User: The target is a STAS/SEC14 domain-containing protein from Nostoc: MVNIIDNLEQSYCVIQIGEEVTEQDTQNYLARFTHLINHQERIGFAFQYLGGKPRKSKAGEKMEGEWLRVHKKELEKYCLGIAMVTSPSIESLLKRIILKGAGKRLFGCDCELFYSLDKAEEWFKTRSQSR
The starting binder is a nanobody: QVQLVESGGGLVQAGGSLRLSCTASGRTASLSAMAWFRQAPGKEREFLATVFLDTDDTYYMDSVKGRFTISRDKGKNTVYLQMDSLKPEDTAVYYCTAVNSDENLEFYWGQGTQVTVSS

Folding the sequences together gives this model.
Amino acid sequence: MVNIIDNLEQSYCVIQIGEEVTEQDTQNYLARFTHLINHQERIGFAFQYLGGKPRKSKAGEKMEGEWLRVHKKELEKYCLGIAMVTSPSIESLLKRIILKGAGKRLFGCDCELFYSLDKAEEWFKTRSQSR
Amino acid sequence: QVQLVESGGGLVQAGGSLRLSCTASGRTASLSAMAWFRQAPGKEREFLATVFLDTDDTYYMDSVKGRFTISRDKGKNTVYLQMDSLKPEDTAVYYCTAVNSDENLEFYWGQGTQVTVSS
């Protein structure tokens, strides 16, 4: 299950990811990303993991990787940032360190990991302000 | 699709040193980082140190900074953990990890190697 909540007035959207992600779920949210990036507005993406690590097919994971390869330059130009919102775990600390240290090389735009959606929303608000 | 093998654990007296090794095999070209964790008896597994594979930059937790050194053999799929000034509190199973460069940041784990520090 993937649910998308648009907050375009605040320059971000929330992608809620449940325990299982189908190939169709992946196709649908990647199509939404492509649409939003083609608006050429600065927009942030928050990935909110609702049930811990989701189960995905290998085909779904391959689609995500290929999408990133094709659209990395567009993310560099138009993406306000990528937030990963998850629960604390033994892996999440290292993921945070990697996103801070290498996220821009991996995804084309600044990345951060948060333990609450409120913190991610604060981060986007700060980044979207031009003053 | 990545296999990790740790070695170098053993019994050592307090104040001594050990060097752990971890060799990665399989599809290693997509890895972004390799790291060391440990798990002491009755405690949760904890992160210790990482090296970024594209820049060789390192990061250490405060608990081991100054005593432990992570390094790797450039051009090889091997990382090391040099552990100096060992204390009985460092007794644990030490785990190597490797982290994929994809957006999922998938973790691969070794089986662990035991380090025992006697007083």
Where does it sit on the target?

Reply: It lies mainly along the helical stretch from target E91 to F107. Framework and CDR residues cover the target's hydrophobic L93, L94, I97 and I98, while binder D54 and E106 form salt bridges with target R105 and K53, respectively. Numbering is sequential along each chain and follows no antibody scheme. All structures and effects on binding here are computed rather than measured.

User: The first trial is D102S in CDR3, where binder D102 only grazes target F107. Does it help, hurt or make no difference?

Reply: It is predicted to help, and D102S enters the running best. The serine makes no lasting contact, but binder T55 now meets target R105, and binder S101 meets target L106. Binder E103 leaves target F107 and the similarly charged E64. The benefit may therefore be indirect, from a loop that settles with less charge repulsion.

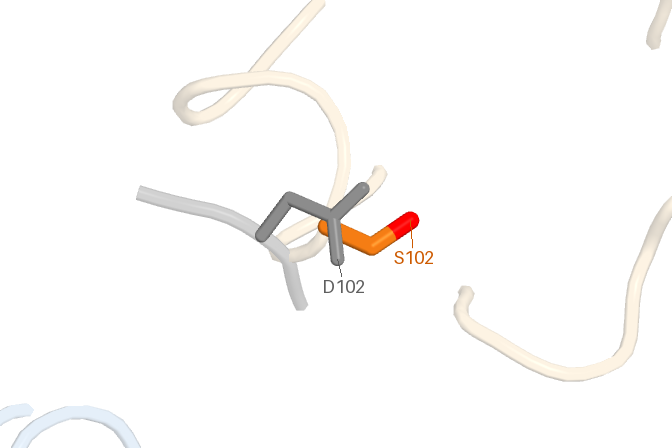
D102S, with the old side chain in gray and the new in orange; target residues, blue in the close-ups, are too distant to appear here. The close-ups each come from a single predicted structure, whose polar contacts are dashed; the text follows the consensus of the predictions, so the two can differ.

User: Binder N104 in CDR3 lightly brushes target Y49, K56 and M84. What is the expected effect of N104G?

Reply: Essentially none is expected, so the running best keeps N104. Glycine holds no steady contact with the target, which suggests that the asparagine's faint contacts contribute little.

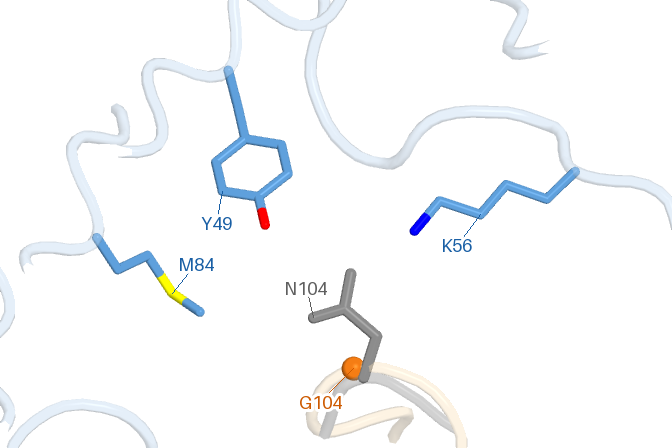
N104G with target Y49, K56 and M84.

User: The binder's own F107, in CDR3, rests against target E91, L94 and K95. How does F107L affect the favourability of binding?

Reply: It is predicted to be about unaffected, and F107 stays. Leucine reaches the same target residues. Around it, binder A35 and V99 gain contact with target L94, while other contacts lapse, including binder M61 with target L93. A smaller hydrophobic side chain seems able to do this job without an aromatic ring.

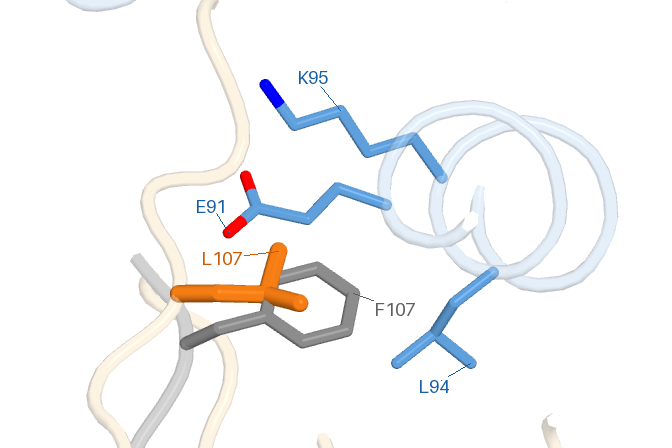
Binder substitution F107L with target E91, L94 and K95.

User: Binder Y59 in CDR2 lies against target I97. Does Y59P hurt binding?

Reply: Yes, it is predicted to hurt badly, and Y59 is retained. No reliable pose emerges, so there are no new contacts to interpret. Proline removes the ring that covers I97, and its constrained backbone, which lacks an amide hydrogen, may also distort the binder's strand.

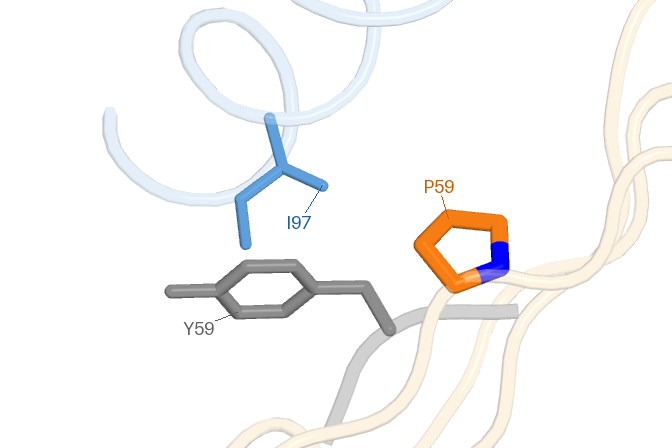
Y59P with target I97.

User: Binder F52 in CDR2 touches target I97, I98 and G101, and binder F107 touches target E91, L94 and K95. Would F52W with F107D make a stronger or a weaker candidate?

Reply: A far weaker one, by prediction, and neither substitution is kept. The binder can no longer be placed with confidence. Aspartate would put a charge against hydrophobic L94, and tryptophan may crowd the helix, but this trial cannot separate their effects.

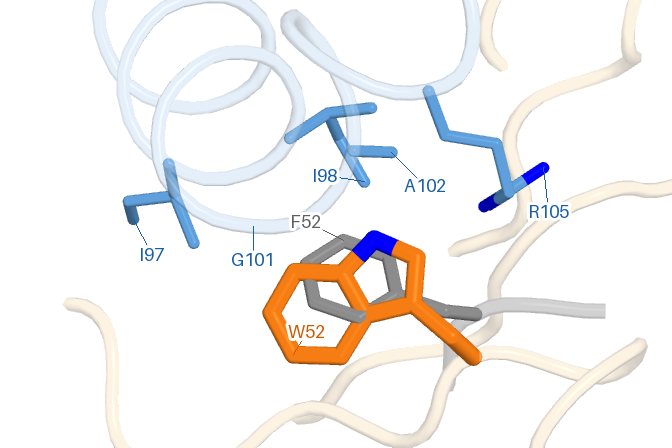
F52W with target I97, I98, G101, A102 and R105.

User: Binder L105 in CDR3 nestles against target K95 and L99. Will L105I let the binder engage more strongly?

Reply: No, it is modelled as engaging much less strongly, so L105 stays. There is no dependable pose to show why. Isoleucine is as large as leucine and similarly hydrophobic, but it branches nearer the backbone, so the fit or the loop's conformation probably depends on leucine's shape.

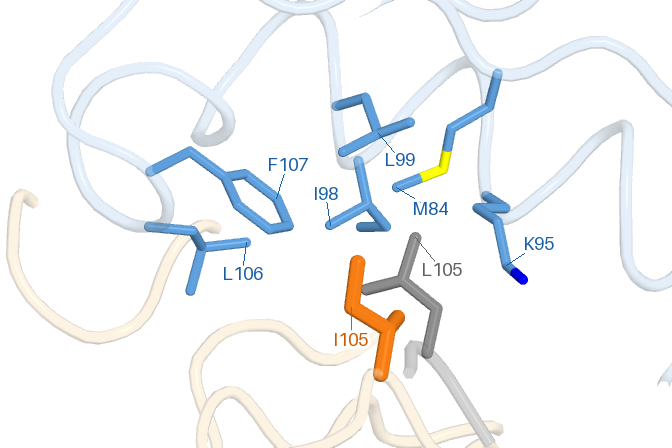
L105I with target M84, K95, I98, L99, L106 and F107.

User: Binder D54 in CDR2 forms a salt bridge with target R105. How would you rate D54N: helpful, harmful or neutral?

Reply: Very harmful in the prediction, and the running best keeps D54. The binder's placement becomes uncertain. Asparagine preserves roughly the size and shape of aspartate while removing its charge, which points to the attraction to R105 as an important anchor.

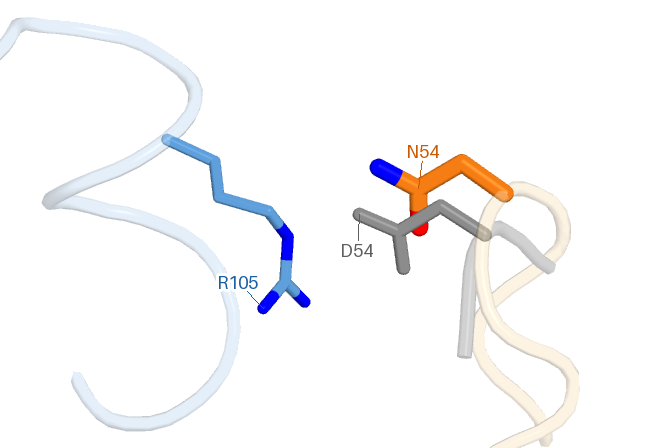
D54N with target R105.

User: Binder A33 in CDR1 contacts target I98, and binder T55 in CDR2 contacts target R105. What should I expect from A33W together with T55Y?

Reply: Binding is expected to diminish sharply, and both are dropped. The complex has no trustworthy pose. Large aromatic rings may not fit where small side chains sit close to the helix, though either substitution could be responsible.

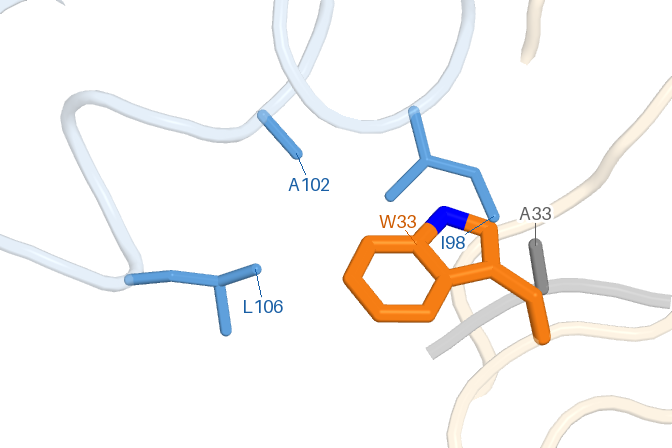
A33W with target I98, A102 and L106.

User: How does F52W alone affect the favourability of binding? It replaces the ring lying on target I97, I98 and G101.

Reply: Computed favourability goes down a long way, so the running best is unchanged. Tryptophan keeps target I98 and G101, adds A102 and hydrogen bonds to the backbone of I98, but it leaves I97. Binder T50, M61 and W109 also lose their packing against target L94, L93 and E91, respectively. The larger ring seems to shift the binder at a cost that the hydrogen bond cannot repay. The earlier paired loss therefore need not come from F107D.

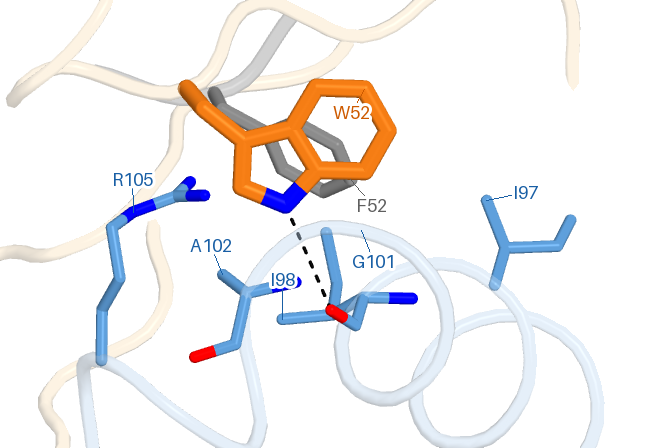
F52W with target I97, I98, G101, A102 and R105.

User: Now F52L comes with E103T. Binder F52 covers target I97, I98 and G101, while binder E103 in CDR3 has no stable partner. Does the pair hurt binding?

Reply: No, it is predicted to help, and both join the running best. L52 keeps target I98 and G101, and T103 reaches target F107. Binder L105 gains target I98 and binder N104 hydrogen bonds to target K56, although binder T55 and W109 loosen from target R105 and E91. A smaller side chain at 52 and an uncharged one at 103 may let the loops seat better, but neither can be credited alone.

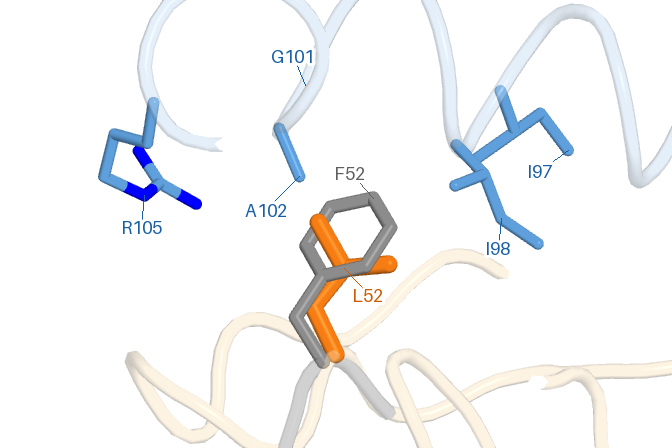
F52L with target I97, I98, G101, A102 and R105.

User: Binder T55 now just skims target R105, and binder N104 hydrogen bonds to target K56. Is the variant with T55S and N104G a stronger or a weaker candidate?

Reply: Neither; it is predicted to be equivalent, and the running best stands. S55 hydrogen bonds to R105, while G104 gives up the bond to K56 and only brushes target Y49, M84 and K95. The salt bridge from binder E106 to target K53 also disappears. The gain and losses may offset each other, or each may matter little.

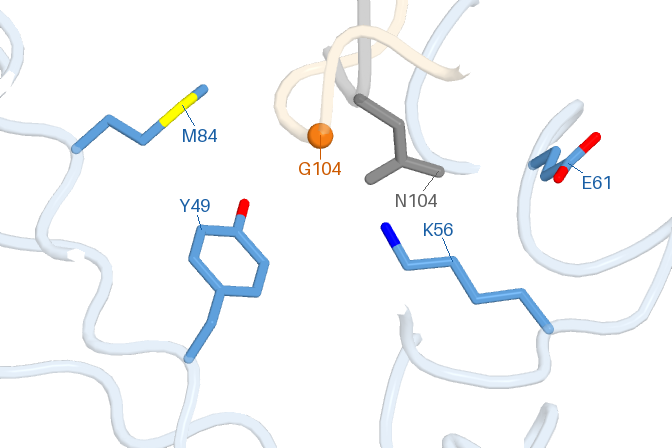
N104G with target Y49, K56, E61 and M84.

User: In CDR2, binder T50 sits on target L94 and binder Y59 on target I97. Will T50R with Y59D make the binder engage more strongly?

Reply: No, predicted engagement is far weaker, and neither is carried forward. R50 lies against I97 instead of L94, and D59 scarcely reaches I97. Binder F47 and M61 lose target L93, and binder L52 trades target I98 for A102. Charged side chains probably suit this hydrophobic face poorly, though their separate effects are unknown.

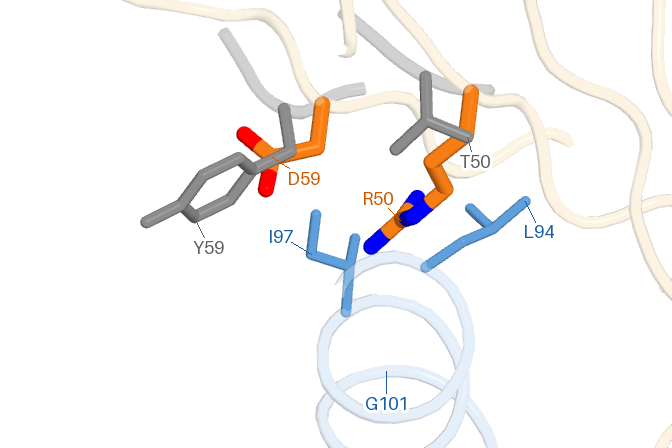
T50R and Y59D with target L94, I97 and G101.

User: In CDR3, binder V99 touches target I98 and binder T103 touches target F107. Rate V99F with T103F: helpful, harmful or neutral?

Reply: Neutral, as modelled, so V99 and T103 remain. F99 still meets I98. F103 settles among the target's F33, F47, E64, W67 and F107, with a backbone hydrogen bond to target Y49. However, binder L105 loses target I98 and L99, and binder N104 loses its bond to target K56. The loop may be gaining aromatic packing at the expense of its existing hold on the helix.

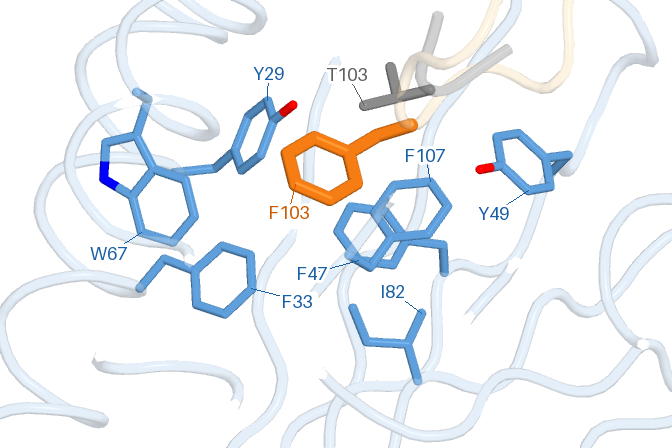
T103F with target Y29, F33, F47, Y49, W67, I82 and F107.

User: Binder T50 rests on target L94, while binder S101 in CDR3 makes only glancing contact with target L106 and F107. What effect is expected from T50Y with S101Q?

Reply: They are expected to diminish binding, and both are set aside. Y50 lies on target I97 and I98, Q101 hydrogen bonds to the backbone of target L106, and binder D57 gains a salt bridge with target R105. Yet binder A33 and L52 lose I98, and binder F47 loses target L93. The resemblance to the T50R variant suggests that bulk at 50 displaces neighbouring packing, although neither trial isolates that position.

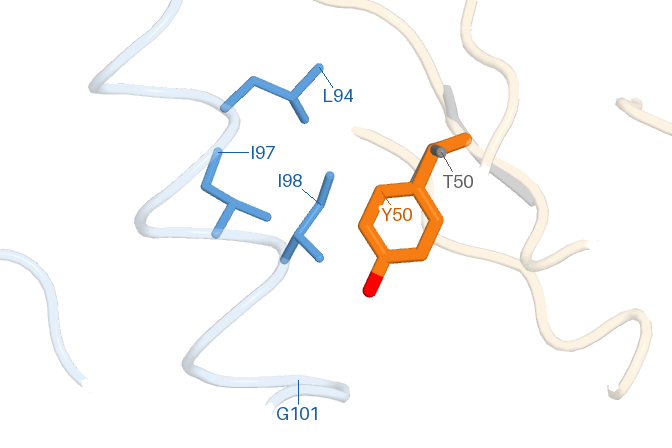
T50Y, with the old binder overlaid on the new pose, beside target L94, I97, I98 and G101.

User: S101I replaces that same serine at the edge of target L106 and F107. What happens to the favourability of binding?

Reply: It goes up in the prediction, and S101I joins the running best. Isoleucine presses against target I98. Binder E44 and T55 pick up target I90 and R105, while binder L52 leaves target G101 and binder N104 loses its bond to target K56. The likely benefit is fuller burial of I98 by a hydrophobic side chain in place of a small polar one.

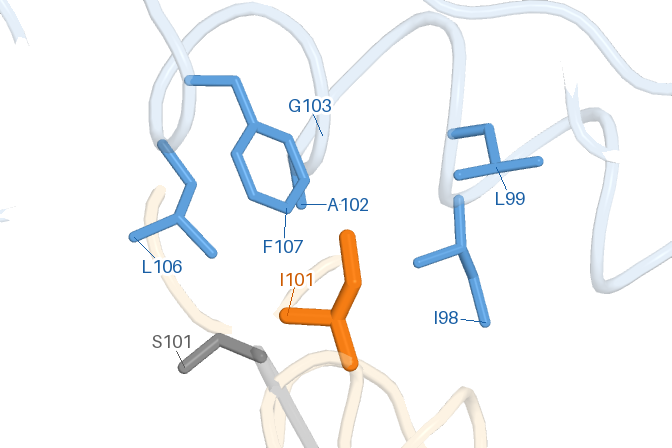
S101I with target I98, L99, A102, G103, L106 and F107.

User: Binder S102 hardly reaches target L106, whereas binder L105 now fits among target M84, K95, I98 and L99. Does S102P with L105R hurt binding?

Reply: Yes, predicted binding suffers greatly, and neither is kept. P102 only grazes target L68, L106 and F107. R105 on the binder forms a salt bridge with target E61 and abandons the leucine's contacts. Losing that packing is a plausible cause, consistent with L105I, but proline may also restrict the loop.

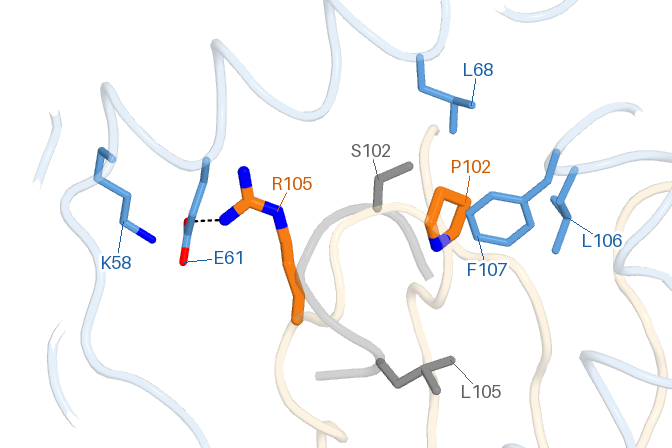
L105R and S102P, with the old binder overlaid on the new pose, beside target K58, E61, L68, L106 and F107.

User: Which design is best overall?

Reply: The one carrying F52L, S101I, D102S and E103T. It is predicted to bind far better than the starting design, and its interface is modelled with confidence.

Its sequence is: QVQLVESGGGLVQAGGSLRLSCTASGRTASLSAMAWFRQAPGKEREFLATVLLDTDDTYYMDSVKGRFTISRDKGKNTVYLQMDSLKPEDTAVYYCTAVNISTNLEFYWGQGTQVTVSS

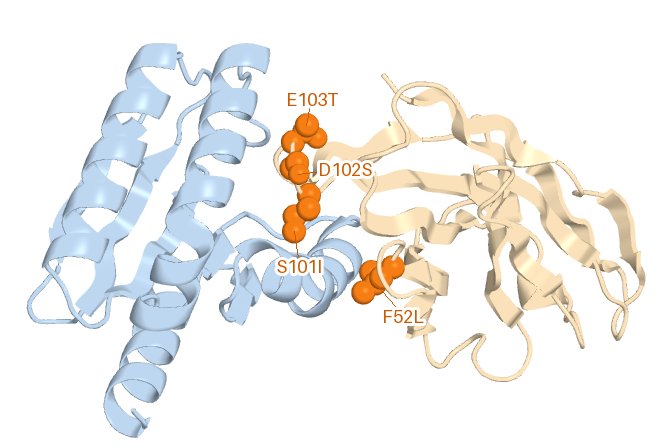
The whole final complex, with the target in pale blue, the binder in pale orange and the side chains that differ from the start as orange spheres.

User: What does this target want from a binder?

Reply: The predictions favor a closely fitted, largely hydrophobic cover for its helix. Binder A33, L52, V99, I101 and L105 surround target I98. Binder F37, F47, T50 and F107 cover target L94, with binder Y59 on target I97 and binder M61 on target L93. Among binder positions, 105 appears to need leucine's particular shape, 101 benefits from isoleucine, and 107 accepts phenylalanine or leucine.

They also favor a negative charge at binder 54, facing target R105, and uncharged residues at binder 102 and 103. Binder 104 tolerates glycine.

They argue against tryptophan at 52, asparagine at 54, proline at 59 and isoleucine at 105. With less certainty, because the substitutions come in pairs, they also disfavor bulk at 33, 50 or 55 and charge at 50, 59 or 105. A new hydrogen bond or salt bridge is not expected to pay off here when it costs hydrophobic packing along the helix.